# Design review: a minibinder against a Paenibacillaceae thioesterase domain

A tyrosine on a β-strand, offering both an aromatic ring and a hydrogen-bonding hydroxyl, marked this site on a thioesterase domain-containing protein from Paenibacillaceae. None of the binders was made or tested; all structures and outcomes were computed.

Target sequence: MNMPLDWEAYAQKLEQSVRGTFWEELGAKLVSLSEDKVMISLEAEDRHLNHIGILHGGVHASLLDNVMGLAAMIARPNDRIVTTNLNVHYVAPLKKGTNYAVGEVLHLSRKIVTTQGRLYSEEGGVGSFGTGSYRLI

Starting 94-residue minibinder: SLTLEQRILLMFKGPRLERGEGGRLRLVFEDEGEEHVVDLSEIEAEEAALFADIEAERDPARRRARRRERDDRILVRLHARGERLIAAARARRQ

This is the structural model for those sequences.
């Protein structure tokens, strides 16, 4: 096992890379991580809701893109990636409180990572699901 | 040494789920500067039993999809229960 990275410098670089970014503004947290599956959570507050008081559709999309993007990044840890496609299907409203997004890799090619994701309430009900494509740059 | 997964977790603070010794699911969190670990194995078994009917699904593709959904829901519910346990413990110290 070869670990050439300076762990302190790497941790600092990661921390700095999310500072002031959309991830930080969204308020999501990493919950669980495995070889091909990522889970994040969001404590949804008033700022995350739409005008009728349910989780904004843009927040659904943001959570799914972030969690699927993290899954893609872990599958390709030495590459930079960008979102090239995001599809979201909204199936039930979600509300204030904790919501969970899961992302996983469906297919890994040389230049593209294809993923799927689901967004759940804390009770486990599905609010939305989708697919994402991430290209190596 | 830290795995790639562990390095990413240093960026995203909060309680996390991980597999520990023997594959046992556990909740790991920081409280008052110290790391704490709660074994969730018994709770995982309780949650999994709620989905035992999946193996009766005769279509292999649908069975695989339902297993994936079950696994996600188990982790969601376990993390949510763990968060409540942490919150309750903190409230008792106040």
């Amino acid at each position: 096992m070869n670990m050439p990275l300076d762990w302190e410098a790497y941790a600092q670089k990661l921390e700095q890379s999310v500072r002031g970014t959309f991830w930080e503004e969204l308020g999501a947290k990493l919950v669980s991580l495995s070889e091909d599956k990522v889970m994040i959570s969001l404590e949804a507050e008033d700022r995350h809701l739409n005008h009728i008081g349910i989780l904004h559709g843009g927040v659904h999309a943001s959570l799914l893109d972030n969690v699927m993007g993290l899954a893609a990044m872990i599958a390709r840890p030495n590459d930079r990636i960008v979102t090239t496609n995001l599809n979201v299907h909204y199936v039930a409203p979600l509300k204030k409180g904790t919501n969970y997004a899961v992302g996983e890799v469906l297919h890994l090619s040389r230049k593209i990572v294809t993923t799927q994701g689901r967004l759940y309430s804390e009770e486990g009900g599905v609010g939305s699901f989708g697919t994402g494509s991430y290209r190596l740059i | 040494s830290l795995t790639l997964e562990q390095r990413i977790l240093l960026m995203f603070k909060g309680p996390r789920l991980e597999r520990g010794e023997g594959g046992r699911l556990r909740l790991v969190f920081e409280d008052e500067g110290e790391e704490h670990v709660v074994d969730l194995s018994e709770i995982e078994a309780e949650e999994a039993a709620l989905f035992a009917d999946i193996e009766a699904e005769r279509d292999p593709a649908r069975r695989r999809a339902r297993r994936r959904e079950r696994d996600d829901r188990i982790l969601v519910r376990l993390h949510a229960r763990g968060e409540r346990l942490i919150a309750a413990a903190r409230a008792r110290r106040q």

That tyrosine, target Y100, met V76, H79 and A80 on binder helix 3, while binder D72 formed a salt bridge with target K37. Binder helix 1 and the following loop lay against a largely hydrophobic patch including target W7, W23, L30 and L33. Each candidate carried one binder mutation in the parent sequence, meaning the best design at that point.

## 1. R68Q

Engineered into the starting design, R68Q preserved predicted binding. The helix 3 arginine had only grazed target E104 and Q116, whereas glutamine hydrogen-bonded to E104, and binder I8 gained contact with target L33. These additions brought no clear advantage, and the mutation was not kept.

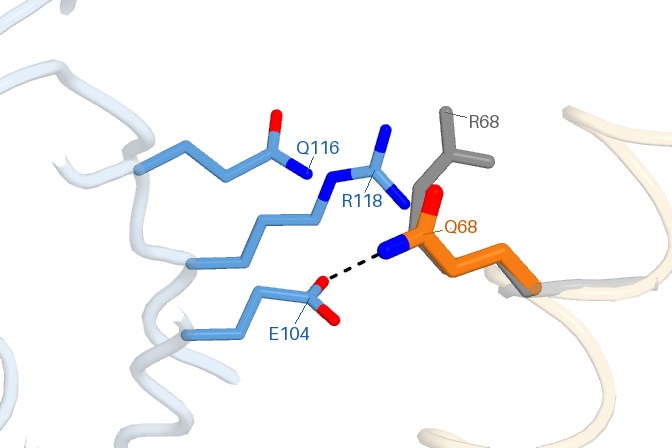
R68Q, with the old side chain in gray, the new one in orange and target E104, Q116 and R118 in blue. Only one of the repeated predictions is pictured each time, with dashes for its possible hydrogen bonds; the discussion ignores those that don't recur across predictions.

## 2. F12I

F12I likely made the binder neither tighter nor looser than the parent sequence, by prediction. In the loop after helix 1, phenylalanine had rested against target W23 and L30, while isoleucine reached only L30. New packing between binder R16 and target V31 may have offset the loss. F12 stayed.

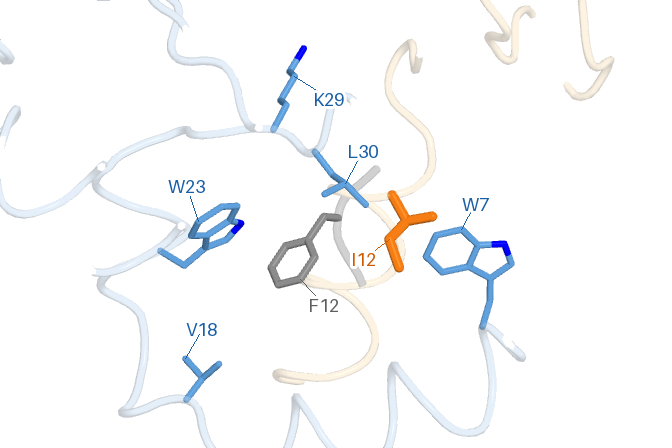
F12I beside target W7, V18, W23, K29 and L30.

## 3. E69K

For this binder, E69K hindered predicted binding and was dropped. The helix 3 glutamate had brushed target Y120 and V126, and lysine brushed Y120 alone. Such faint contacts explained little, although the charge reversal may have been unfavorable near a basic residue such as target R118.

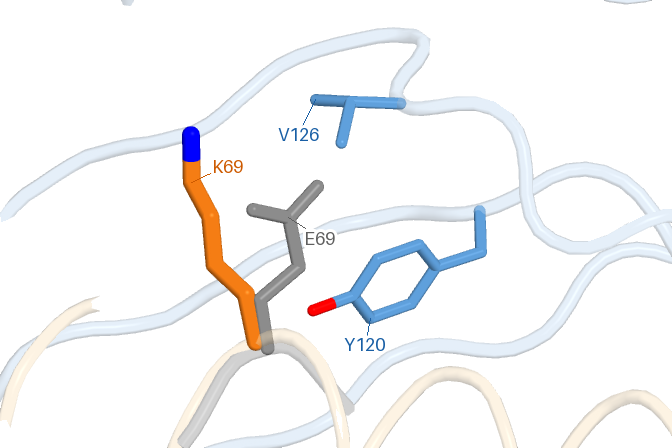
E69K with target Y120 and V126.

## 4. H79P

Benchmarked against the parent sequence, the H79P candidate ranked far lower for predicted binding. Histidine had lain against target V31 and Y100 and hydrogen-bonded to the tyrosine; the mutant could not be placed reliably on the target. Proline lacks a backbone amide hydrogen, so it probably distorted helix 3 as well as removing those interactions.

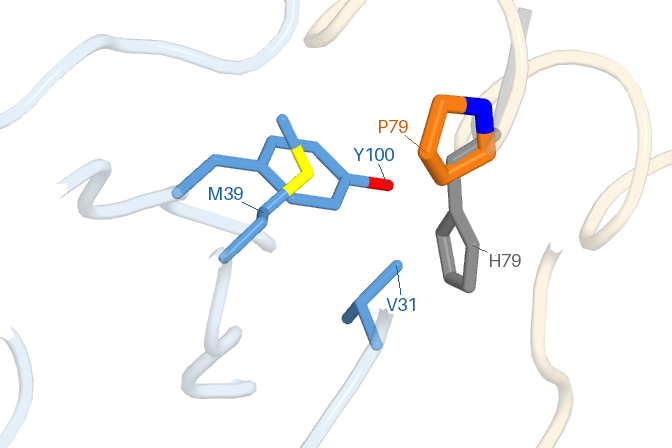
H79P near target V31, M39 and Y100.

## 5. V76K

Predicted binding after V76K was sharply reduced, and no dependable bound arrangement emerged. This helix 3 valine had nestled among target M39, Y100, Y120 and E122. Lysine presumably brought too much length, and a charge costly to bury, into a hollow lined mostly by methionine and aromatic rings.

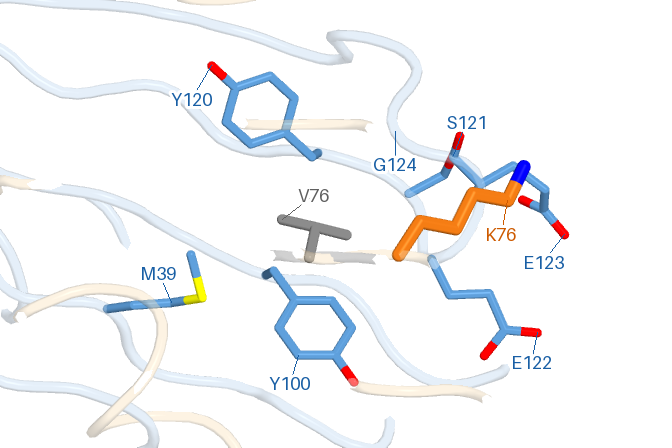
V76K laid onto the earlier design's pose, among target M39, Y100, Y120 and E122.

## 6. H79W

With H79W installed, the design was predicted to be an inferior binder. Tryptophan kept contact with target V31 but lost both the packing and the hydrogen bond to target Y100. Binder helix 1 gained contacts around target L33 and S34, while binder M11, L17 and V76 parted from target V18, V31 and Y120, respectively. The larger ring apparently could not engage the tyrosine as histidine had, and the starting design remained the parent sequence.

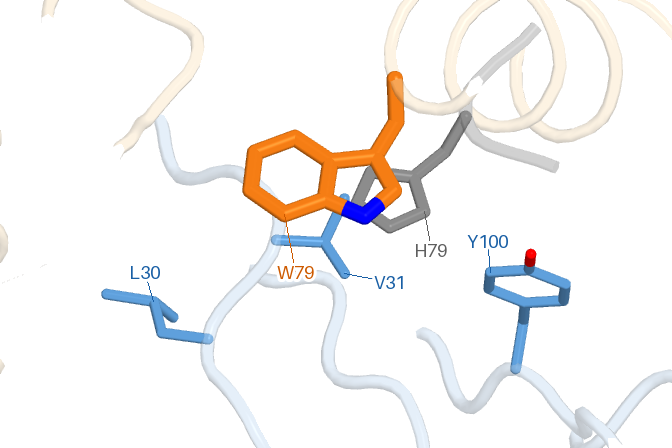
H79W beside target L30, V31 and Y100.

## 7. R77K

Introduced into the parent sequence, R77K tightened predicted binding. The helix 3 arginine had leaned on target E123, whereas lysine only skimmed target E122 and E123, and the binder shifted. Binder S1 gained a backbone hydrogen bond with target E35, and binder L2 met target S34. Meanwhile binder R7 approached the like-charged target K37, and binder M11 and F12 gave up contacts with target L14, V18 and L30.

The benefit may have come from the repositioning, though this mixed exchange did not establish a cause. R77K was carried forward.

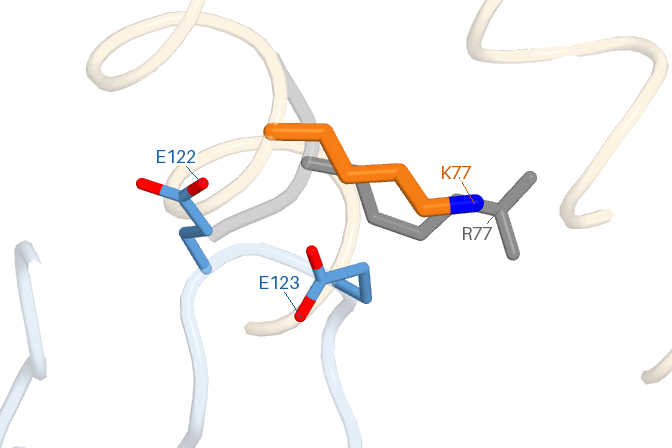
R77K with target E122 and E123.

## 8. V76R

V76R likely made a much looser binder than the parent sequence, since the prediction yielded no trustworthy complex. Valine had still occupied the space among target M39, Y100, Y120 and E122. As with lysine, the nearby glutamate seemed unable to compensate for a long, charged side chain in a tightly packed position.

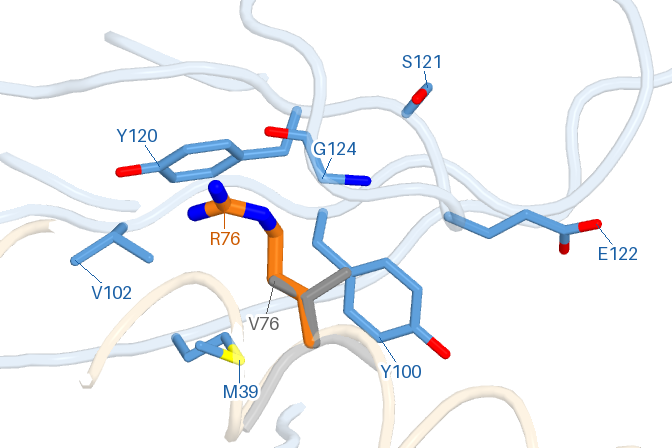
V76R laid onto the earlier design's pose, with target M39, Y100, V102, Y120 and E122.

## 9. D72I

For this binder, D72I severely hindered modelled binding and left its placement uncertain. The helix 3 aspartate had paired with target K37 and sat against target V102. Isoleucine might have suited the valine but could not form a salt bridge, suggesting that the charge pair mattered more than added hydrophobic surface.

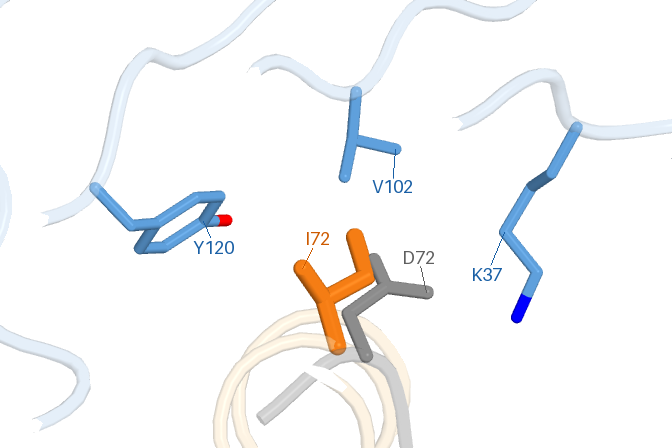
D72I near target K37, V102 and Y120.

## 10. A80W

Compared with the parent sequence, the A80W candidate ranked far lower for computed binding. Alanine on helix 3 had fitted against target Y100, with a backbone hydrogen bond to it. The mutant had no reliable binding geometry, perhaps because the rigid, fused rings of tryptophan could not be accommodated so close to the target.

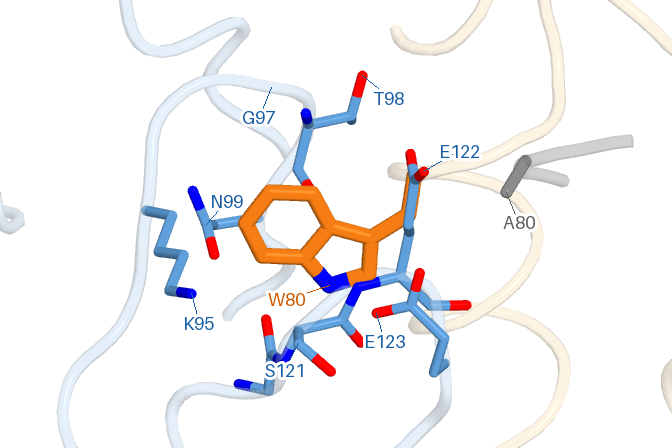
A80W laid onto the earlier design's pose, near target T98, N99, Y120 and E122.

## 11. K77V

Binding after K77V was reduced, according to the prediction. Valine lightly touched target E122 and E123, as lysine had, and also target G124. The binder shifted, recovering a hydrogen bond from its D72 to target Y120 but losing the one between its S1 and target E35. Valine's weaker helix preference, or its lack of charge beside the glutamates, may have contributed. K77 stayed.

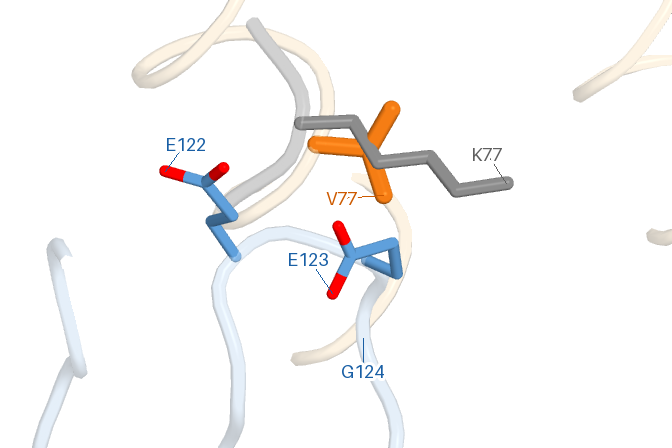
K77V beside target E122, E123 and G124.

## 12. A89S

With A89S installed, the design was predicted to be a superior binder. Neither residue at this position, late in helix 3, made lasting contact with the target. Elsewhere, binder D72 regained its hydrogen bond to target Y120, and binder R68 moved away from the like-charged target K37. However, binder S1 lost its hydrogen bond with target E35, and binder R84 its salt bridge with target E122. The contacts did not clearly explain the gain. A89S joined R77K in the parent sequence.

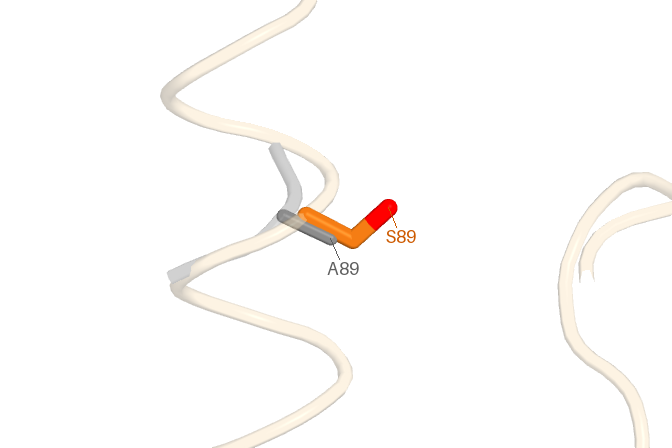
A89S, with no target residue close enough to be drawn.

## 13. R68A

Built into the parent sequence, R68A preserved computed binding and was not adopted. The helix 3 arginine had by now formed a salt bridge with target E104, whereas alanine merely grazed target K37. Binder R84 recovered its salt bridge with target E122, so one charge pair may have substituted for another.

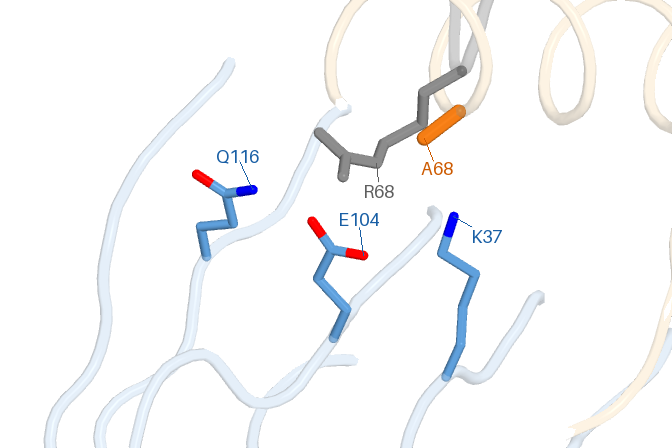
R68A with target K37, E104 and Q116.

## 14. L2F

L2F likely left the binder neither tighter nor looser, as modelled. In the N-terminal loop, leucine had scarcely reached target S34 and D36, while phenylalanine settled against S34. Binder S1 regained its backbone hydrogen bond with target E35, but binder D72 lost its bond to target Y120. The changes seemed to balance, and L2 was retained.

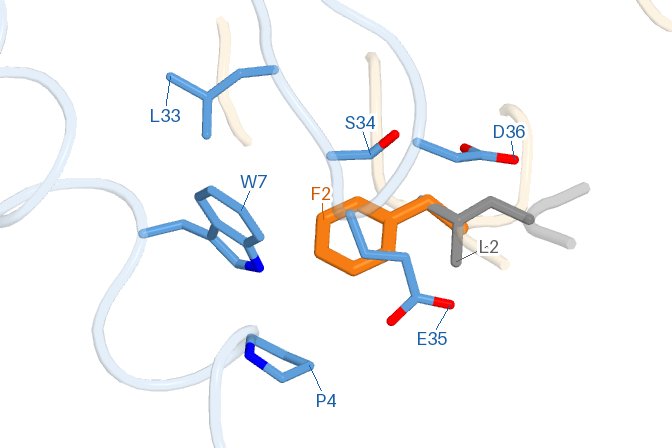
L2F near target W7, S34, E35 and D36.

## 15. P60E

For this binder, P60E greatly hindered predicted binding, leaving no credible bound model. The proline, early in helix 3, had made no persistent target contact, so the interface offered no explanation. Proline often favors the first turn of a helix, and replacing it may have disturbed the binder's own fold.

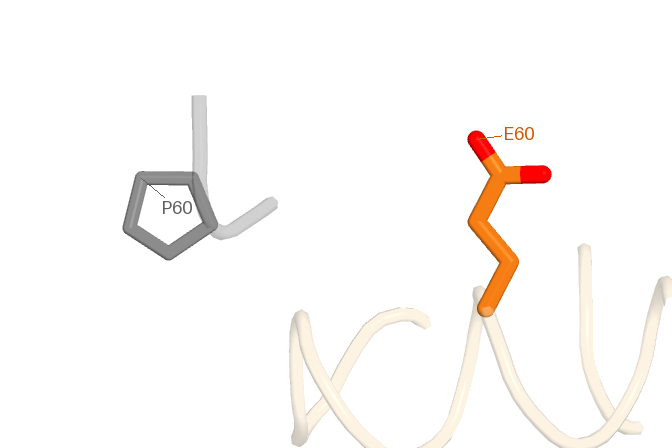
P60E laid onto the earlier design's pose, with no target residue near enough to be drawn.

## 16. A80Y

Benchmarked against the parent sequence, the A80Y candidate ranked about equally for predicted binding. Tyrosine kept alanine's packing and backbone hydrogen bond with target Y100 and extended to target T98 and E122, while binder R68 drew near the like-charged target K37. Since a large ring was tolerated, the tryptophan result probably reflected shape as well as bulk. A80 stayed.

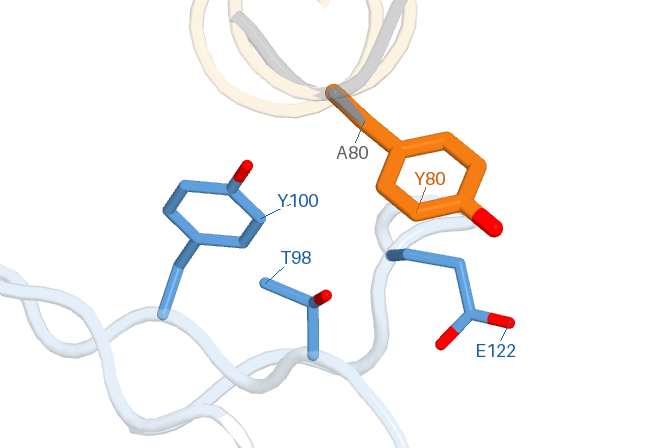
A80Y beside target T98, Y100 and E122.

## 17. A80L

Modelled binding after A80L was reduced, and the mutation was dropped. Like tyrosine, leucine contacted target T98, Y100 and E122, but the backbone hydrogen bond to Y100 disappeared. The binder shifted, its L2 and R7 finding new partners in target W7, E35 and S32 while its D72 lost the hydrogen bond to target Y120. The branched side chain may have nudged helix 3 out of its preferred seat.

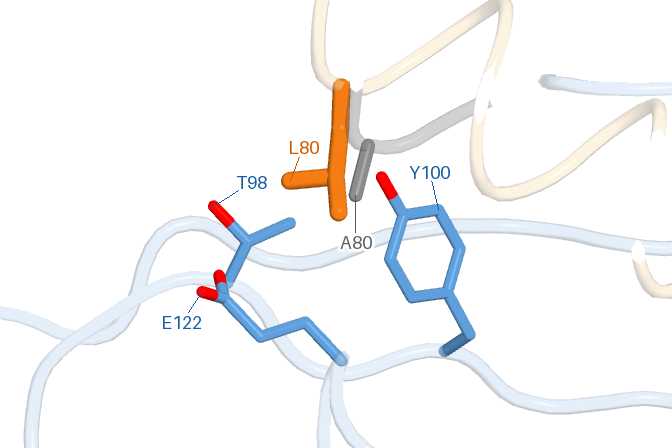
A80L beside target T98, Y100 and E122.

## 18. L10S

With L10S installed, the design was expected to be a superior binder. At the end of helix 1, leucine had made only glancing contact with target V31 through S34. Serine formed a backbone-to-backbone hydrogen bond with target L33, suggesting that the smaller side chain let the main chain approach the target strand. Binder L2 also engaged target D36 and binder F12 met target A11, although binder M11 left target V31. L10S was carried forward.

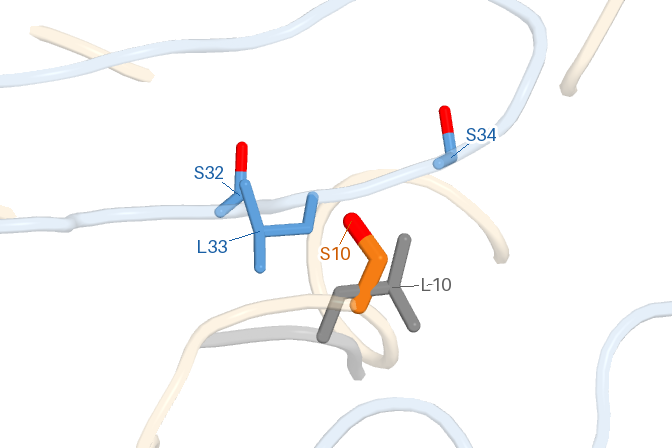
L10S with target S32, L33 and S34.

## 19. K77R

Engineered into the parent sequence, K77R greatly loosened predicted binding and was rejected. Both lysine and arginine lay against target E123, so the local contact did not explain the drop. Binder R68 lost a salt bridge with target D36, and binder D72 lost its packing against target K37, hinting at an effect along helix 3. The reversion agreed with the earlier preference for lysine, with a larger difference in this background.

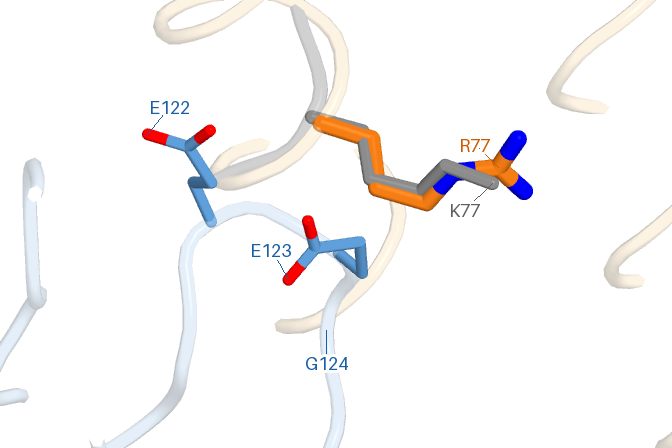
K77R near target E122, E123 and G124.

## The final design and what the target favored

The best design combined L10S, R77K and A89S. It ranked far above the start for predicted binding, and its interface was modelled with confidence.

Final sequence: SLTLEQRILSMFKGPRLERGEGGRLRLVFEDEGEEHVVDLSEIEAEEAALFADIEAERDPARRRARRRERDDRILVKLHARGERLIAASRARRQ

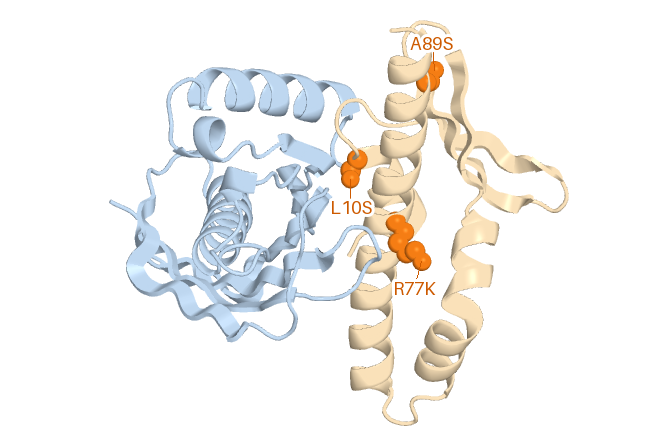
The final complex, with the target in pale blue, the binder in pale orange and the side chains changed by L10S, R77K and A89S as orange spheres.

The predictions favored an interface carried by binder helix 3 lying across the target's strands. Its core was a compact hydrophobic V76 among target M39, Y100 and Y120, an acidic D72 paired with target K37, and an H79 hydrogen-bonded to target Y100. Binder position 80 accepted alanine or tyrosine, both of which kept the backbone hydrogen bond to that same target tyrosine.

Around the core, the predictions preferred lysine at binder position 77 and glutamate at 69, which formed a salt bridge with target R118 in the final model. Serine was favored at binder position 10, where the backbone paired with target L33, and at 89 for unclear reasons. Binder positions 2, 12 and 68 tolerated the substitutions tried.

The binder changes to avoid, on these predictions, were long basic side chains at 76, isoleucine at 72, proline or tryptophan at 79, tryptophan or leucine at 80, arginine or valine at 77, lysine at 69 and, despite its lack of target contact, glutamate in place of P60.